# Fitting a minibinder to a charged face of lysozyme

How does a small protein grip a surface where positive charges lie among hydrophobic side chains? Covering a nonpolar group is usually favorable, but taking water away from a charge is costly unless a polar partner replaces it. This mostly helical site, on a lysozyme from a Solirubrobacterales bacterium, mixes both kinds of chemistry.

Target sequence: MRRLLPLLIAGIALLSLPSQSGAVTMATTKFVAGFEGFVSCPYADPAGHATIGYGHLLHYGPPTKADKRKWGCLTQAQALKLLRKDLRETEAEVFARIRGVRVNAPMVTALTSFAFNLGAGYLDFVPKRGTRPATNIARALRNGKYWRAAKQMLYFDGVIVGGKRYELAGLQIRRRKEHQLMARGIRTLKTGSANTDGNTSGGLGAG

Starting binder, 71 residues: MDKYEKQLREAGVDPKEVMKSENPEEVFKFALEKVLLSNFPDGEESQEFAEKLQKEIYKIFKKYVKEYKKQ

Here is the predicted structure of the unmutated complex.
């Protein structure tokens, strides 16, 4: 499976946010880890860049002896801890793009997994092949069109190589599992009862 | 063409393309769910109906897979 490097851009909104809940949940971390390959020692990813653990970028360019001296080889537990740290940044970018949207734990996990895989900017992307009328995921959520946002996620199932689009089974499987979490979360929000797993966007670190 | 292949194509999924995947059962579920949801209005009722249809049509896909493996 080709791993798309997330472009983690610390946006202006990150500086103005209250302290995020410091806890990307372990549920989010394990969900994302299920799609990422684990490699204990520094290695070159498919683009040739020094990487460790669950896709943690060390630096651009090939791994060096200094990488091995600094990082050694991680246990799986150490790699999960590193992944959880990386996911804090991704989750913060998700919340910045959906500020004010009521979400809960399953929705946060799905959106964070999506953003980690593709880059958080894909929440604002209007694809040529998507829901009708055209929108992006974050706007659909801000407009209360939760099922539309969930459906839109399914359209990000391929890559473009040499101007030609290719569907990838690994992306399709990941998008479907993310969509299932979205559906579960949306159903919980819609019950409106004092039920169990619903959190507002204010309750999951957006403030 | 066999009966199951025709039914799956009428539902909007080409099972021969799906069988090219290393995980055809999961790819089928994705492809069918996406097709069904794309043809329905947004909403919880449409989502529930698509999920029920996906489960029923998936039974046809499993029969197709059994016959495919005999070839």

All structures and effects on binding described here are computed predictions, not measurements. Each trial is compared with the parent sequence, meaning the best variant so far.

At the start, the binder's helix 3 lies across target residues K151, Y155, I173 and R176. The loop after it reaches target R148 and K151, and helix 4 meets target W147 and R187.

## Helix 3 and the amino terminus

Trial 1 combines A31K and S38E, and the pair is predicted to stabilize the complex. Binder A31 has no lasting contact with the target, whereas the longer, positive lysine forms a salt bridge with target E167. Binder E38 keeps the serine's hydrogen bond to target Y155 and also rests against that residue.

The binder shifts, bringing its L8, A11 and V13 against target Y166, V161 and V159, respectively, while its K34 loses a salt bridge to target D157. Either substitution could account for the gain, and both enter the parent sequence.

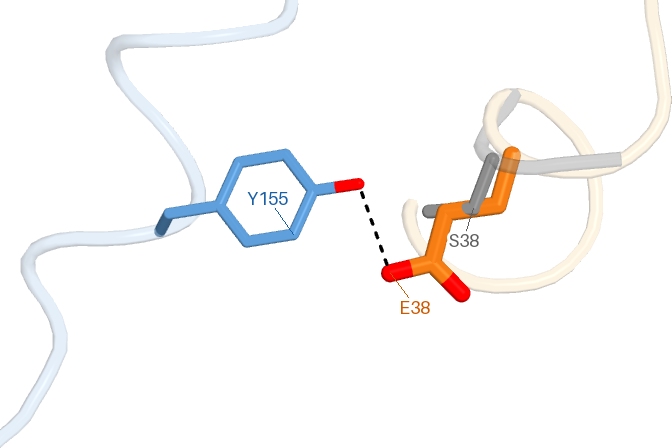
S38E beside target Y155, with the old side chain in gray, the new one in orange and the target in blue. These views use one predicted model apiece and draw its polar contacts as dashes; the text follows the consensus of the predictions, so the two can differ.

Trial 2, E26F, is predicted to be very harmful. Binder E26 lies against target I173 and pairs with the charge of target R176. With phenylalanine there, the binder cannot be placed reliably. The lost charge or the bulky ring may be responsible, but there are no trustworthy new contacts to decide between them.

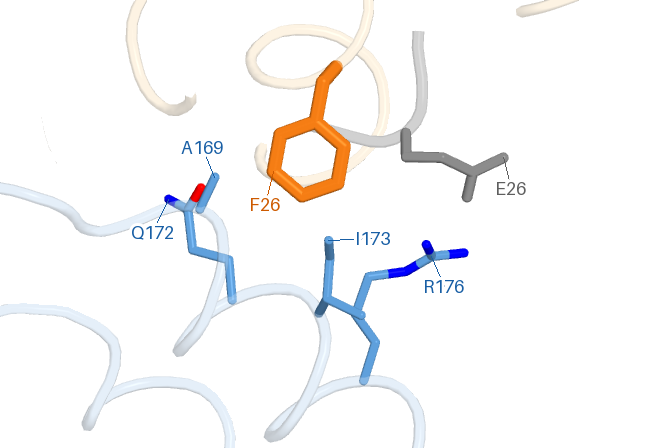
E26F with target A169, Q172, I173 and R176, the old binder overlaid on the new pose.

Trial 3 makes the substitution D2E, which is predicted to be helpful. Neither acid makes a stable target contact from this position in helix 1. The binder moves again, and its L8, A11 and V13 give up the contacts gained in trial 1. The contacts do not explain the improvement. D2E is carried forward.

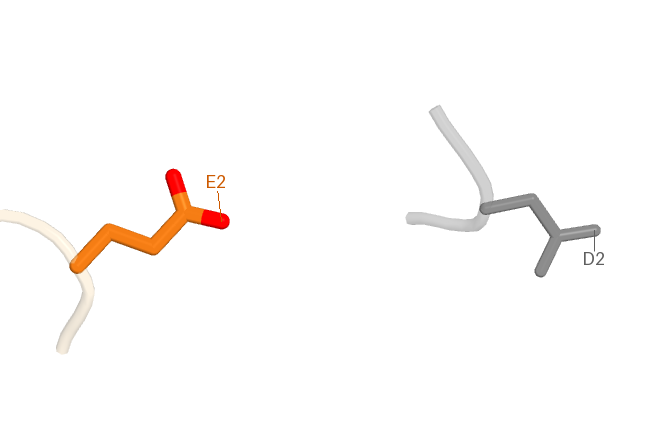
D2E, with the old binder overlaid on the new pose and no target residue near enough to draw.

## The flanks and center of the interface

In trial 4, N23M and Q47D together are predicted to destabilize the complex greatly. Binder N23, in the loop before helix 3, touches target I173, and methionine loses that contact. On helix 4, D47 stays against target W147 and adds a hydrogen bond to target H179 and a salt bridge to target R187.

Elsewhere, binder V27 reaches I173, and binder E48 pairs with R187 as binder E51 lets go. New polar contacts evidently do not guarantee a better design, although neither substitution can be blamed alone. Both are dropped.

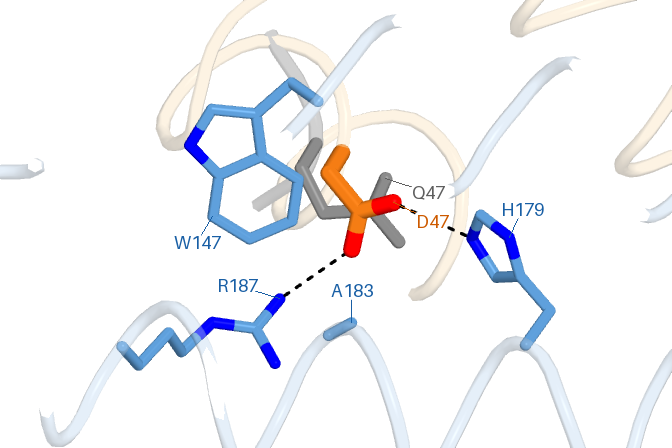
Q47D among target W147, H179, A183 and R187.

Trial 5 tests F30L, and the prediction is strong destabilization. Binder F30 sits centrally in helix 3, nestled against target L154, D157, Q172 and R176. Leucine keeps Q172 and R176 and picks up I173, but no longer reaches L154 or D157. As the binder shifts, its N23 and V27 lose their packing, though its K34 regains the bridge to D157. The broad aromatic ring probably spans a surface that leucine cannot, so F30 stays.

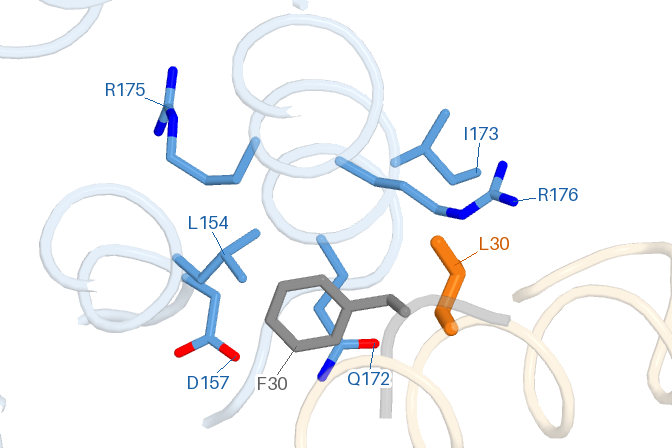
F30L with target L154, D157, Q172, I173, R175 and R176.

Trial 6 pairs E33F with E38R and is predicted to be harmful. Binder E33 forms a salt bridge with target R176 and a hydrogen bond with target H179, while phenylalanine only leans on H179. Binder R38 merely grazes target Y155, losing the glutamate's hydrogen bond and close fit. The bridge from binder K34 to target D157 appears here too. Removing both acids near a basic surface is a plausible cost, but their shares cannot be separated. The parent sequence is kept.

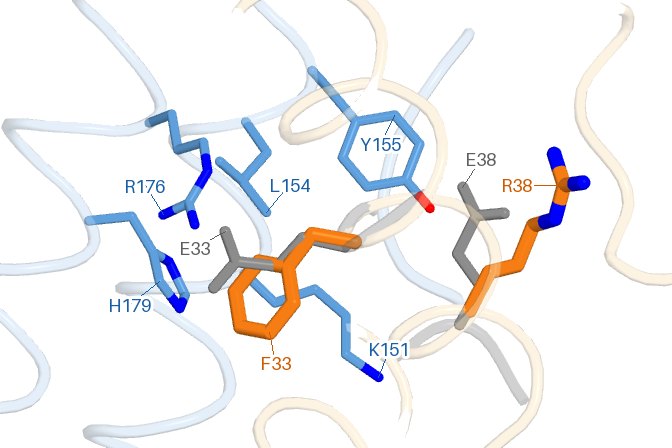
E33F and E38R with target K151, L154, Y155, R176 and H179.

L37D, in trial 7, is predicted to destabilize the complex severely and is not kept. Binder L37 lies against target K151 and hydrogen-bonds to it through the backbone. The aspartate variant has no dependable bound arrangement. An acid might seem a natural partner for lysine, but lysine also has a long hydrocarbon stem, which leucine may suit better.

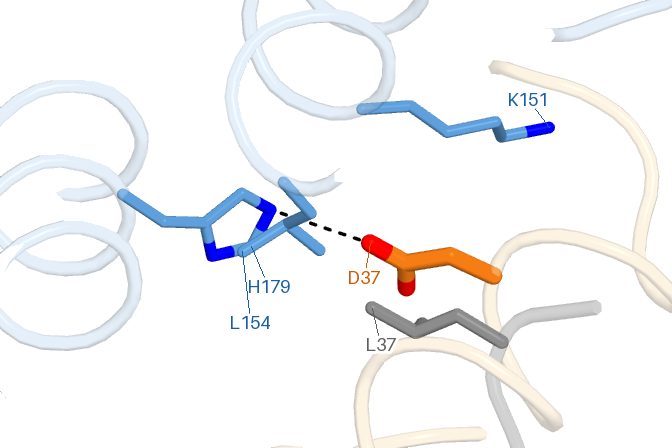
L37D near target K151, L154 and H179.

Trial 8 introduces E26L, which is predicted to be highly harmful. In the current parent sequence, binder E26 contacts target I173 without the R176 salt bridge seen earlier. Leucine also contacts I173, and the binder shifts, so the contacts alone do not explain the loss. Together with E26F, the result suggests that a hydrophobic side chain is no substitute for negative charge here. E26 remains.

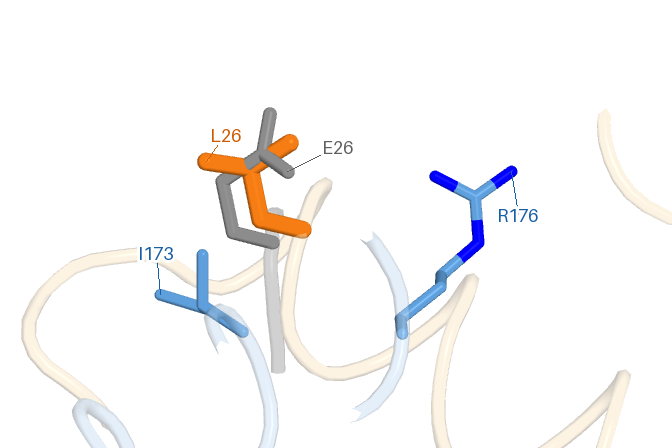
E26L beside target I173 and R176.

Trial 9 makes both K29W and F30W, with a large predicted destabilization. Binder K29 rests on target R176, next to the patch covered by binder F30. With adjacent tryptophans, the binder's position becomes uncertain. Crowding is a reasonable guess, though it cannot be assigned to either ring, and neither is retained.

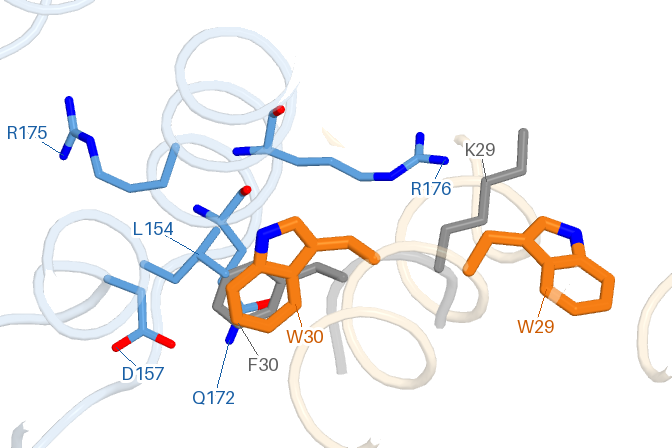
K29W and F30W with target L154, D157, Q172, R175 and R176.

## Around target R176, H179 and R187

Trial 10, E51Q, is predicted to be very harmful. Binder E51, on helix 4, forms a salt bridge with target R187, and the glutamine variant yields no reliable placement. Because glutamine has nearly the same size and shape as glutamate, the missing charge is the likeliest cause. The parent sequence keeps E51.

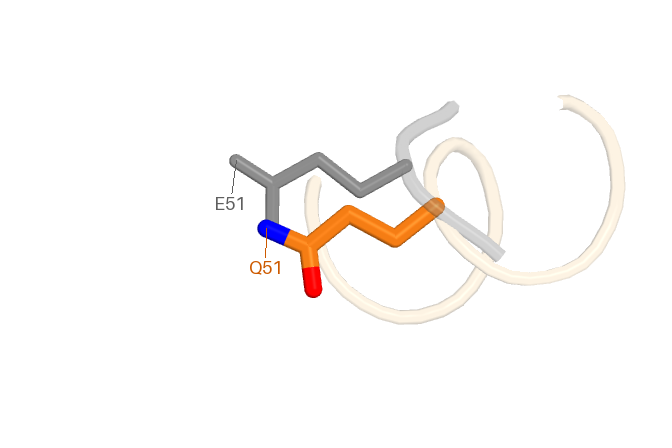
E51Q, with the old binder superimposed on the new pose and no target residue within drawing range.

In trial 11, E26N with E38T is predicted to destabilize the complex sharply. The binder's glutamates contact target I173 and Y155, respectively, whereas the variant's contacts are too uncertain to interpret. Both replacements are shorter and neutral, so reach or charge could matter at either position. Neither is carried forward.

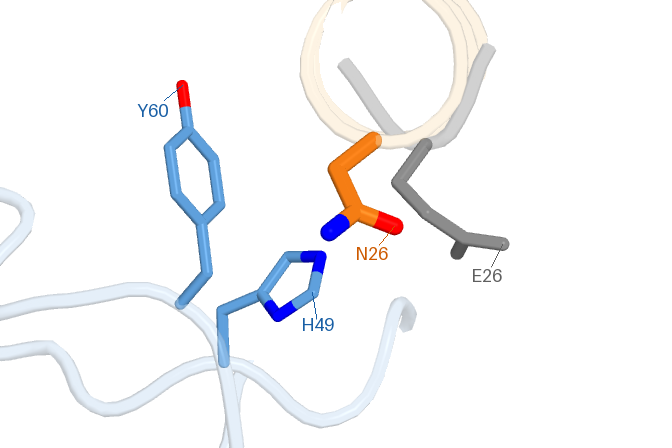
E26N with target H49 and Y60, the old binder overlaid on the new pose.

The substitution in trial 12 is E33W, and it is predicted to be harmful. Tryptophan still hydrogen-bonds to target H179 and adds packing against it and target L154, but the salt bridge to target R176 disappears. Both aromatic residues tried here lose that bridge, which suggests that extra surface contact does not repay the lost charge pairing. E33 stays.

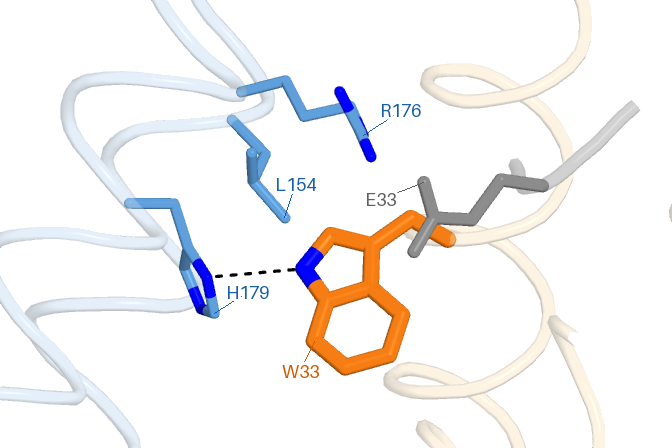
E33W with target L154, R176 and H179.

## The loops and helix 4

Trial 13 combines N23D and Q47E, a pair predicted to be severely harmful. Binder D23 only brushes target I173, where asparagine fits closely. Binder E47 remains against target W147 and gains a hydrogen bond to target H179, while binder Y4 and L8 meet target Y166. As in trial 4, weaker contact at position 23 accompanies an acid at position 47, so either could be the cause. The parent sequence is unchanged.

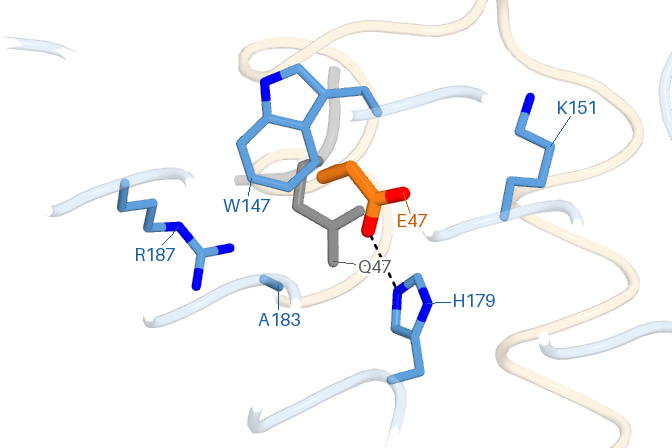
Q47E among target W147, K151, H179, A183 and R187.

Trial 14 tests F40L, which is predicted to stabilize the complex. This binder residue, in the loop after helix 3, makes a backbone hydrogen bond to target K151 with either side chain. The contacts therefore offer no explanation, although leucine might let the loop settle more comfortably. F40L joins the parent sequence.

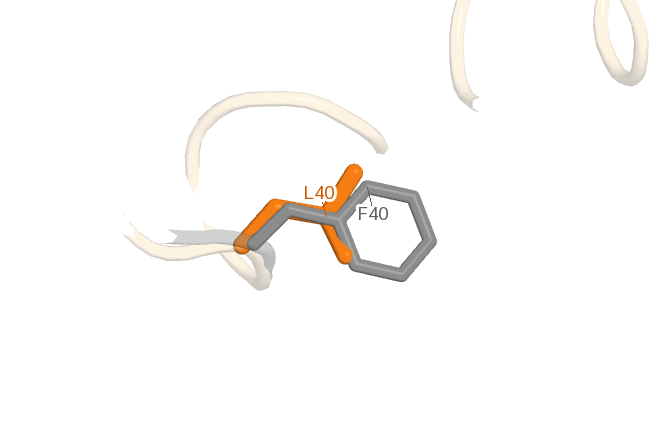
F40L, with no target residue close enough to show.

E48D, in trial 15, is predicted to be harmless, leaving stability about the same. Binder E48, on helix 4, hardly reaches target R187, whereas aspartate forms a salt bridge with it. The new bridge may add little because R187 already has a partner in binder E51. The substitution is not adopted.

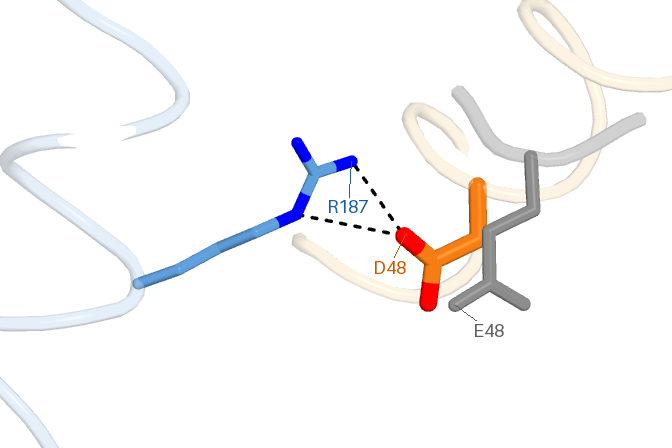
E48D beside target R187.

## The whole interface

The best design overall comes from trial 14 and carries D2E, A31K, S38E and F40L. Together these are predicted to stabilize the complex greatly relative to the start, and the interface is modelled with confidence.

Final binder: MEKYEKQLREAGVDPKEVMKSENPEEVFKFKLEKVLLENLPDGEESQEFAEKLQKEIYKIFKKYVKEYKKQ

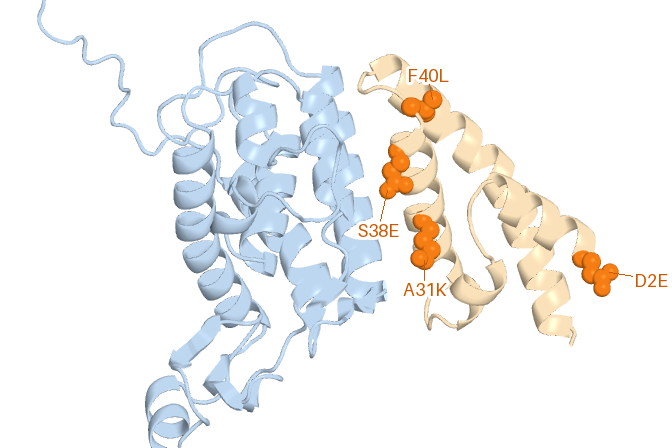
The final complex, with the target in pale blue, the binder in pale orange and side chains that differ from the start as orange spheres.

The predictions favor a binder with acids placed opposite the target's basic residues: E26 and E33 at target R176, and E51 at target R187. Binder D42 also pairs with target R148 and K151, though no trial varies it. Among these charges, the favored nonpolar residues are phenylalanine at binder position 30, spanning the central patch, and leucine at 37, against target K151.

Binder K31 and E38, facing target E167 and Y155, are favored as a pair. Binder E2 and L40 are predicted to help without adding target contacts of their own. The neutral amides at binder positions 23 and 47, against target I173 and W147, are best retained, though they are only tested together.

The predictions argue against removing the charge at binder positions 26, 33 or 51, shrinking F30 to leucine, placing tryptophans at both 29 and 30, or putting aspartate at 37. On this surface, they favor well-placed charge and close fit over simply adding acids or bulk.